# Side-chain swaps in a minibinder against a PPM-type phosphatase domain

This site posed a problem of mixed chemistry. On a PPM-type phosphatase domain-containing protein from Gammaproteobacteria, it combined methionines and aliphatic side chains, exposed loop backbone, and charges of both signs. A 69-residue minibinder had to cover the greasy parts without leaving polar groups unpartnered.

Target sequence: MNLRYQSAALSHVGNVRELNEDAFCDDTGSGVWCVADGMGGYDAGEVASAMVVNAVTQAASTLNDTPTLQQKVEAISNAIQSVNDQLTQERTLTADSSMMGCTVIALMTQEQEGACVWAGDSRLYLLRDNGLYQLSKDHSVVQELLDKGVIADQDIGTHPQRHVITRAVGADVSLELDYLAIDLLPEDVLLLCSDGLYSELQPDQIMSVLSAPVECEEKASRLIEAVLSGNASDNVTVNVIAVEQG

Starting binder: QDYDDAFVFRHDGVLHLYLREDDDGEESEYEAEYDIEDDELEVKGYNADDEEIEDAEEYIREIIEFVLQ

Backbone model:
């Protein structure tokens, strides 16, 4: 009945960038995990991603001893919305302030129930029954064009504008967080990641690492090392969560 | 073209675009608002020396055309 969770997270600046604007929360005890990918000039993205992750971490720490999944989802979603309110109140596209924002993706679990909220193109993957599934749907222009039938599936991964996103914390005063729910099973492996992972590794490479009979820390290390062995032109962050029979 | 950050959203018929790119150490940053019904575009683009980028409007309009396909 009860499940047990193990997790590990790693983040790396990559081989090209000088600043790591990704951030993560890896709170197995609270059943809360988060990846945020910062954006904005100077060090604005680093500030934004840190603000989101800190707000998520604090919200997780204030949960009662036995929260429902819905209580977790509300607490985490409200924390993200508060950061959006703060960032957008201080700025407009035509004002004196520069853009300061980030993507966010957060996974919350309670017993066998899971939920994910997100904005942007950071992703949640599920490995189950020897299949790798992207559970989240990117908030990106290419995803919108695919949904409209303007471009085809095989064109997305190589499209020159594939990195143009349509939702982010700090961008619009009205932030729409997307949501999904999932029932978790023993032997599930979940992966939260920034686009630095999947822009470098094919799905089969990701699946091969997540399927290996090694601990989450080694899975995370192998994903990062695989990215770093190539161009690694962007920051890369992974958060690997394994579900075990309790 | 390496976009460091690229972001667009639509609010009340106005398309808002933010773009930051680094081309071999030459960083540029753009902010734009495009009123779709009126076909009015406002662009601010600056290089690393805080100098205004010529051709910023033409460049951003190409991206907007892609977004609005």
């Amino acid at each position: 009945m009860n499940l047990r969770y193990q997790s590990a997270a790693l983040s790396h600046v990559g081989n090209v960038r000088e600043l790591n604007e990704d951030a993560f929360c890896d709170d197995t005890g609270s059943g809360v995990w988060c990846v945020a990918d910062g954006m904005g000039g100077y060090d604005a993205g680093e500030v934004a991603s840190a603000m989101v992750v800190n707000a998520v971490t604090q919200a997780a720490s204030t949960l009662n001893d036995t929260p429902t999944l819905q209580q977790k989802v509300e607490a985490i979603s409200n924390a993200i919305q508060s950061v959006n309110d703060q960032l957008t109140q201080e700025r407009t596209l035509t004002a004196d302030s520069s853009m300061m924002g980030c993507t966010v993706i957060a996974l919350m679990t309670q017993e066998q129930e899971g939920a994910c909220v997100w904005a942007g193109d950071s992703r949640l993957y599920l490995l189950r029954d020897n299949g790798l599934y992207q559970l989240s749907k990117d908030h990106s222009v290419v995803q919108e064009l695919l949904d409209k039938g303007v471009i085809a599936d095989q064109d997305i991964g190589t499209h020159p504008q594939r990195h143009v996103i349509t939702r982010a914390v700090g961008a619009d005063v009205s932030l729409e967080l997307d949501y999904l729910a999932i029932d978790l099973l023993p032997e599930d492996v979940l992966l939260l990641c920034s686009d630095g992972l999947y822009s470098e590794l094919q799905p089969d490479q990701i699946m091969s690492v997540l399927s290996a009979p090694v601990e989450c820390e080694e899975k995370a290390s192998r994903l990062i090392e695989a990215v770093l062995s190539g161009n690694a032109s962007d920051n890369v962050t992974v958060n690997v969560i394994a579900v075990e029979q309790g | 073209q390496d976009y460091d950050d690229a972001f667009v959203f639509r609010h009340d018929g106005v398309l808002h675009l933010y773009l930051r790119e680094d081309d071999d150490g030459e960083e540029s940053e753009y902010e734009a608002e495009y009123d779709i019904e009126d076909d009015e575009l406002e662009v601010k683009g600056y290089n690393a020396d805080d100098e205004e980028i010529e051709d910023a409007e033409e460049y951003i309009r190409e991206i907007i055309e892609f977004v609005l396909q």

All structures were modeled, so every binding effect below is a prediction rather than a measurement. At each step, a script made swaps in the template, meaning the best binder so far, and the variant was compared with it.

## 1. Positions 9 and 17

Swapping phenylalanine 9 to tyrosine and leucine 17 to methionine left computed binding about level. On the binder's first strand, Tyr9 still lay against the target's Ala171 and Asp172 and added a hydrogen bond to the Ala171 backbone. Binder position 17 had no lasting contact either way. The starting design remained the template.

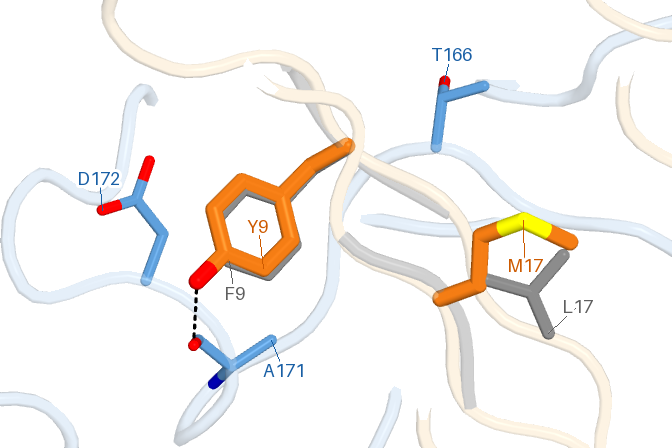
Tyr9 and Met17, with target Thr166, Ala171 and Asp172 drawn; close-ups show old side chains gray, new ones orange and target residues blue. Each close-up shows one of several predicted models, with close polar atoms joined by dashes; the discussion ignores those that don't recur across predictions.

## 2. Positions 9 and 66

With phenylalanine 9 to tryptophan and phenylalanine 66 to glutamate, the design was more likely to bind, by the model. The larger Trp9 ring additionally reached the target's Met99. On the binder's helix, Glu66 gave up packing against target Val141, Leu145 and His159 but hydrogen-bonded to Gln161. Either swap could have supplied the gain, and both entered the template.

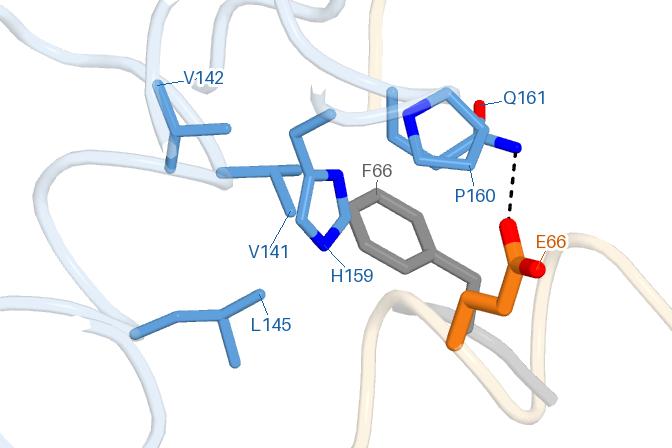
Phenylalanine 66 to glutamate, with target Val141, Leu145, His159 and Gln161.

## 3. Positions 7 and 9

Phenylalanine 7 to valine and tryptophan 9 to phenylalanine were together predicted to stabilize the complex. Val7 kept the target's Met99, Ile165 and Ala171, picked up Met39, and released Thr166, Arg167 and Ala168. Phe9 no longer reached Met99. A compact, strand-favoring valine may have fitted this hydrophobic patch more easily. Both swaps were carried forward.

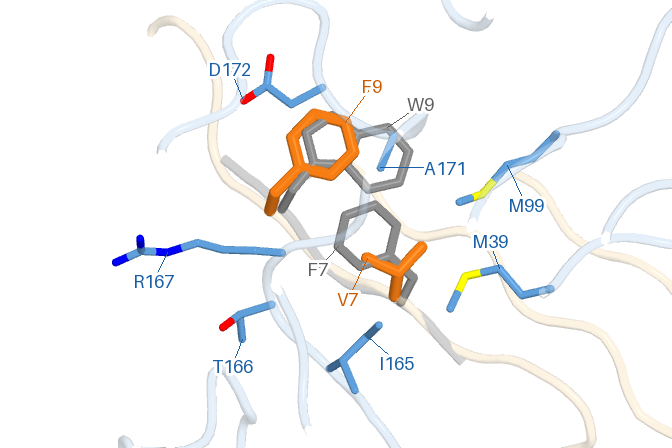
Val7 and Phe9, with target Met39, Met99, Ile165 and Ala171.

## 4. Positions 22 and 67

Computed binding went down with aspartate 22 to tyrosine and valine 67 to histidine, so the template stood. Binder position 22 stayed off the interface. His67, on the helix, traded nonpolar contact with target Val141 for a hydrogen bond to Gln161. The binder's Tyr3 and Glu66 lost their own bonds to Gln161, suggesting competition for one partner.

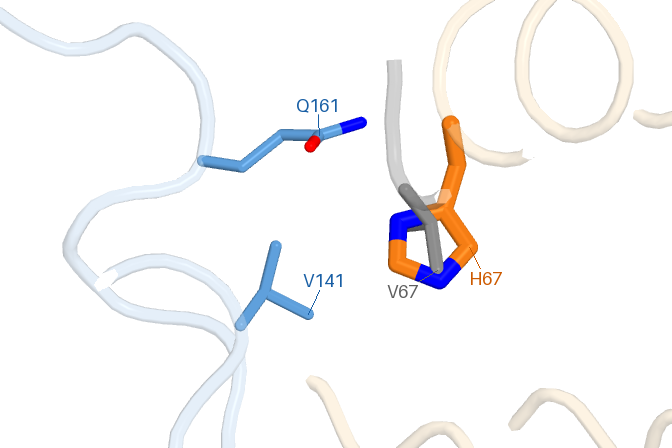
Valine 67 to histidine, with target Val141 and Gln161.

## 5. Positions 19 and 67

Leucine 19 to tyrosine, paired with valine 67 to histidine, gave a poorer predicted binder and was dropped. Neither residue at binder position 19 held a target contact. His67 bonded to target Glu144 this time, again leaving Val141. Two losses sharing this histidine cast suspicion on it, though it was never tested alone.

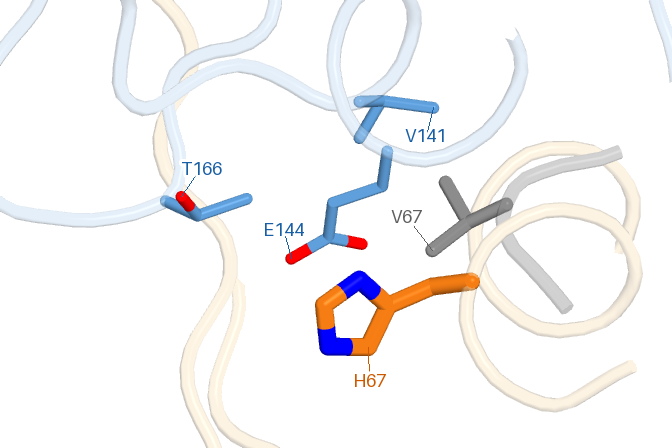
Valine 67 to histidine, with target Val141 and Glu144.

## 6. Positions 20 and 29

Arginine 20 to tyrosine and glutamate 29 to methionine were predicted to destabilize the complex. Tyr20, on the second strand, rested on target Gly40 and Gly41 as arginine had. Met29, on the third, exchanged a hydrogen bond to target Ser98 for packing against Tyr42. These loops may favor polar partners. Neither swap was kept.

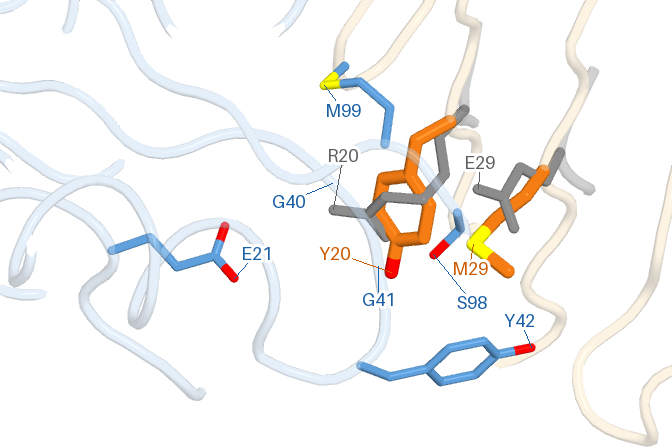
Tyr20 and Met29, with target Gly40, Gly41, Tyr42 and Ser98.

## 7. Positions 6 and 21

Alanine 6 to glycine and glutamate 21 to aspartate raised computed binding and defined the next template. Gly6 lost the methyl contact with target Val164 but retained backbone pairing with Ile165. Binder position 21 had no stable contact before or after.

Elsewhere, the binder's Arg20 gained a salt bridge to the target's Glu21, and binder Glu27 and Glu29 bonded to the backbones of target Tyr42 and Gly41, respectively. Binder Tyr3 left target Gln161 and Val164. Removing the methyl may have let the sheet settle differently.

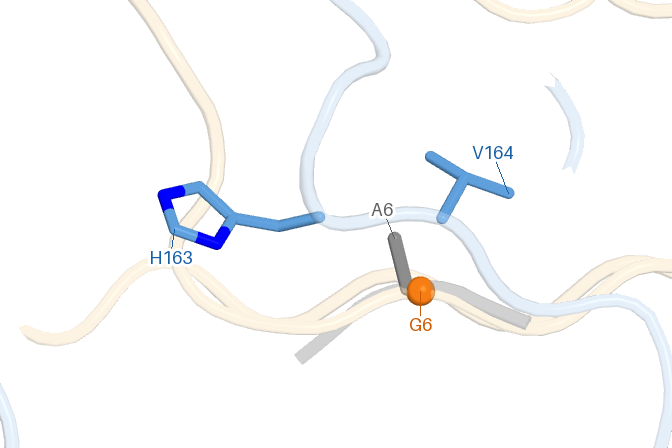
Alanine 6 to glycine, with target His163 and Val164.

## 8. Positions 7 and 9

After valine 7 to glutamate and phenylalanine 9 to tyrosine, the design was far less likely to bind, by the model, and was discarded. It could not be placed reliably, so its contacts were unknown. Since Tyr9 had been tolerated in step 1, the likelier cause was a carboxylate where Val7 had nestled among the target's Met39, Met99 and Ile165.

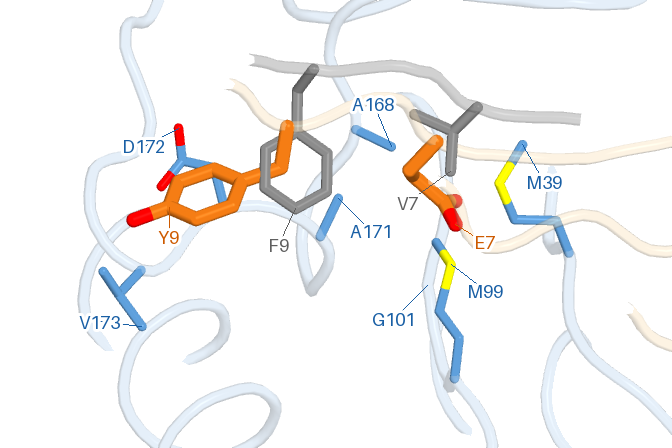
Glu7 and Tyr9 overlaid on the template's pose, with target Met39, Met99, Ala171 and Asp172.

## 9. Positions 7 and 8

Computed binding fell sharply with valine 7 to phenylalanine and valine 8 to isoleucine. Phe7 touched the same target residues as valine, and Ile8 added Val164, but the binder's Glu27 and Glu29 lost their hydrogen bonds to the target's loops. Extra bulk may have shifted the sheet, although earlier templates had accommodated Phe7. Both valines stayed.

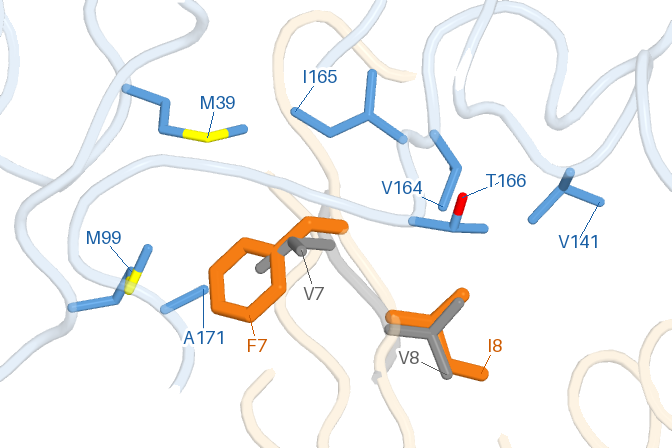
Phe7 and Ile8, with target Met39, Met99, Val164 and Ile165.

## 10. Positions 8 and 69

Valine 8 to alanine with glutamine 69 to methionine made a poorer predicted binder, leaving the template unchanged. Ala8 preserved backbone pairing with target Ile165, while terminal Met69 lost a faint contact with target Lys148 and Val150. Binder Arg20 lost its bonds to target Glu21 and Gly40. Alanine's weaker preference for strands may have contributed.

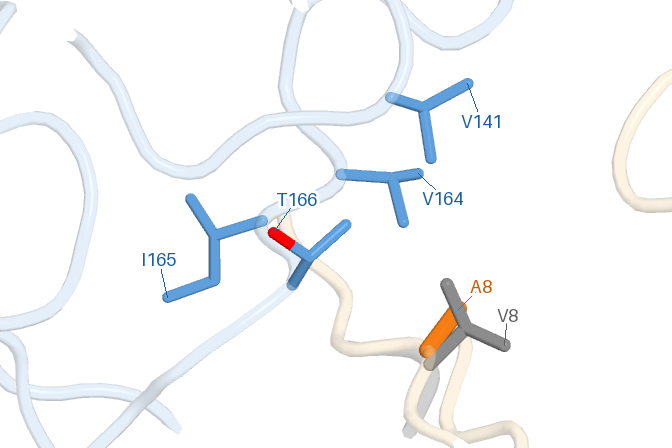
Valine 8 to alanine, with target Val164 and Ile165.

## 11. Positions 31 and 62

Glutamate 31 to aspartate and glutamate 62 to lysine lowered computed binding and were set aside. Glu31, on the third strand, had hydrogen-bonded to the target's Met99 backbone. Asp31, apparently too short for that, only grazed Ser97. On the helix, Lys62 lost a marginal contact with target Gln161.

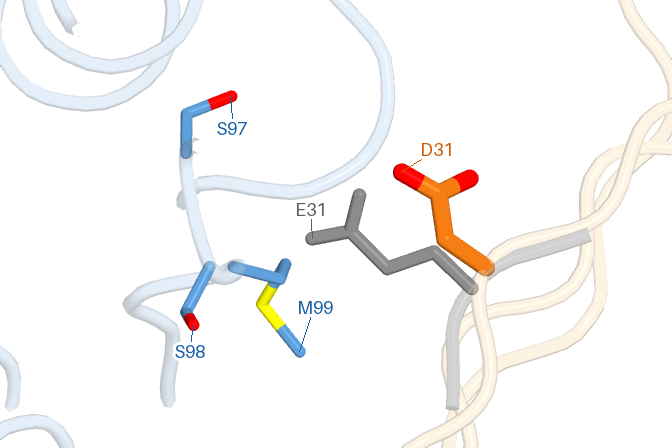
Glutamate 31 to aspartate, with target Ser97, Ser98 and Met99.

## 12. Positions 3 and 7

Tyrosine 3 to glutamate plus valine 7 to isoleucine was predicted to destabilize the complex. Where Tyr3 had brushed target His163, Glu3 formed a salt bridge with Arg17, but binder Asp2 lost its bridge to target Arg162. Ile7 left target Met99 and spread toward Thr166, Arg167 and Ala168, perhaps fitting less neatly than valine. The template was retained.

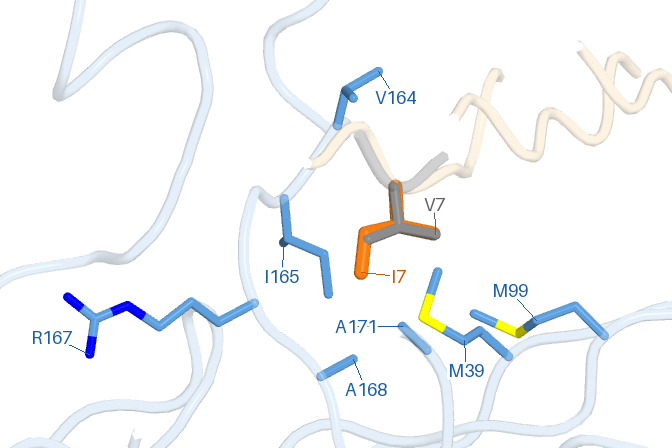
Valine 7 to isoleucine, with target Met39, Met99, Ile165 and Ala168.

## 13. Positions 6 and 8

Glycine 6 to alanine and valine 8 to isoleucine left the design less likely to bind, by the model, and were not adopted. Both new side chains touched target Val164, and backbone pairing with Ile165 survived. Binder Arg20, however, lost its bonds to target Glu21 and Gly40. As in step 9, added bulk here accompanied lost polar contacts elsewhere.

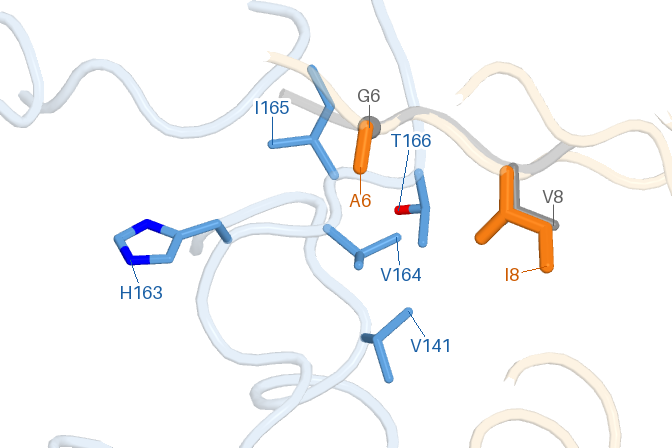
Ala6 and Ile8, with target Val164 and Ile165.

## 14. Positions 31 and 59

Computed binding dropped with glutamate 31 to tyrosine and tyrosine 59 to phenylalanine. Tyr31 kept the bond to the target's Met99 backbone and added packing against Ser98 and Met99. On the helix, Phe59 lost tyrosine's bond to the target's Pro160 backbone and all packing against Pro160, Gln161 and Val164. The hydroxyl had probably anchored that ring. Neither swap went forward.

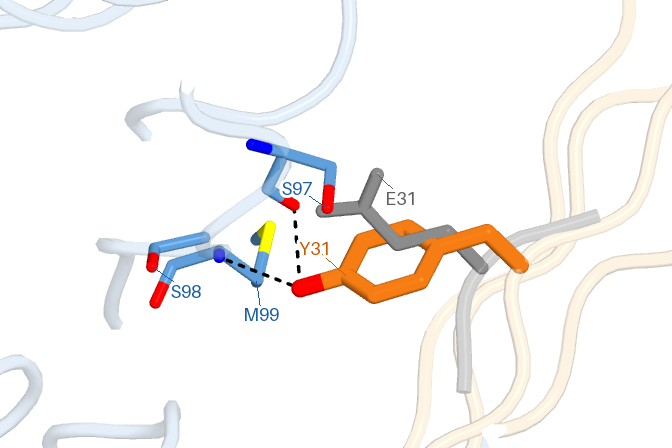
Glutamate 31 to tyrosine, with target Ser97, Ser98 and Met99.

## 15. Positions 66 and 69

Glutamate 66 to arginine and glutamine 69 to leucine yielded a poorer predicted binder, so the template held. Glu66 had by now lain against target Leu145 and made a backbone hydrogen bond to Lys148. Neither new residue kept a lasting contact. Repulsion between the arginine and that lysine was one possible reason.

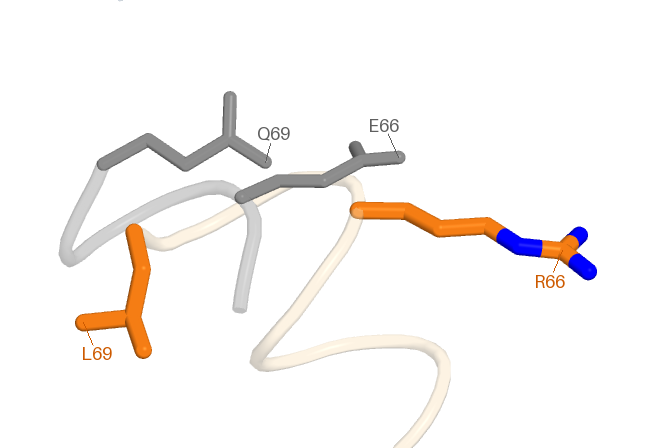
Arg66 and Leu69, with the old binder overlaid on the new pose and no target residue near enough to draw.

## 16. Positions 3 and 9

Tyrosine 3 to glutamine with phenylalanine 9 to tyrosine was predicted to destabilize the complex and was not kept. Gln3, like tyrosine, touched the target only lightly around His163. Tyr9 again bonded to the target's Ala171 backbone, while binder Arg20 lost its bridge to target Glu21. Contacts at the swapped positions did not explain the decline.

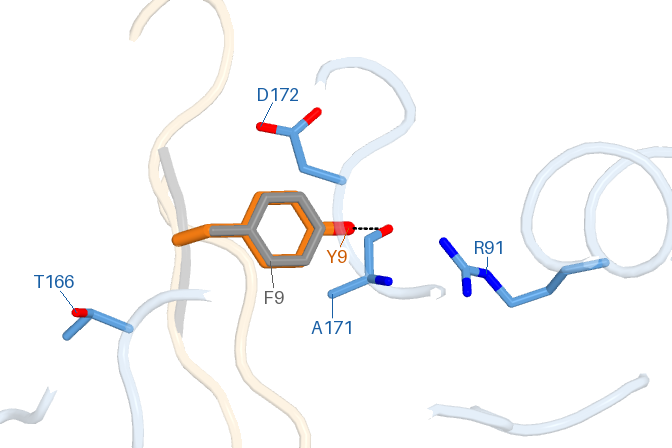
Phenylalanine 9 to tyrosine, with target Ala171 and Asp172.

## What the predictions favored

The step 7 template was the best overall. Carrying Gly6, Val7, Asp21 and Glu66, it was a far better predicted binder than the start, with a confidently modeled interface.

Final binder: QDYDDGVVFRHDGVLHLYLRDDDDGEESEYEAEYDIEDDELEVKGYNADDEEIEDAEEYIREIIEEVLQ

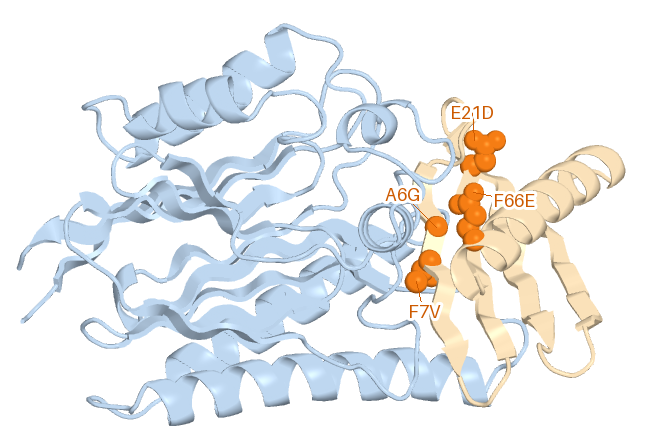
The final complex, with the target pale blue, the binder pale orange and side chains differing from the start as orange spheres.

The predictions favored a slim first strand, with Gly6 and Val8 pairing with the target's Ile165 backbone. Position 7 suited a compact hydrophobe against target Met39, Met99 and Ile165, and position 9 an aromatic ring over Ala171 and Asp172.

Around this core, the favored partners were mostly polar. Binder Asp2, Asp4 and Arg20 paired with target Arg162, Arg17 and Glu21, respectively, while binder His11 bonded to target Asp172. The binder's Tyr18, Glu27, Glu29 and Glu31 bonded to loop backbone, and its helix offered Tyr59 to target Pro160 and Glu66 near Lys148.

Since swaps came in pairs, individual effects remained inferences. The predictions argued most strongly against charge at binder position 7 and combined bulk at 7 and 8. They also disfavored histidine at 67, arginine at 66, shortening Glu31 and removing the Tyr59 hydroxyl.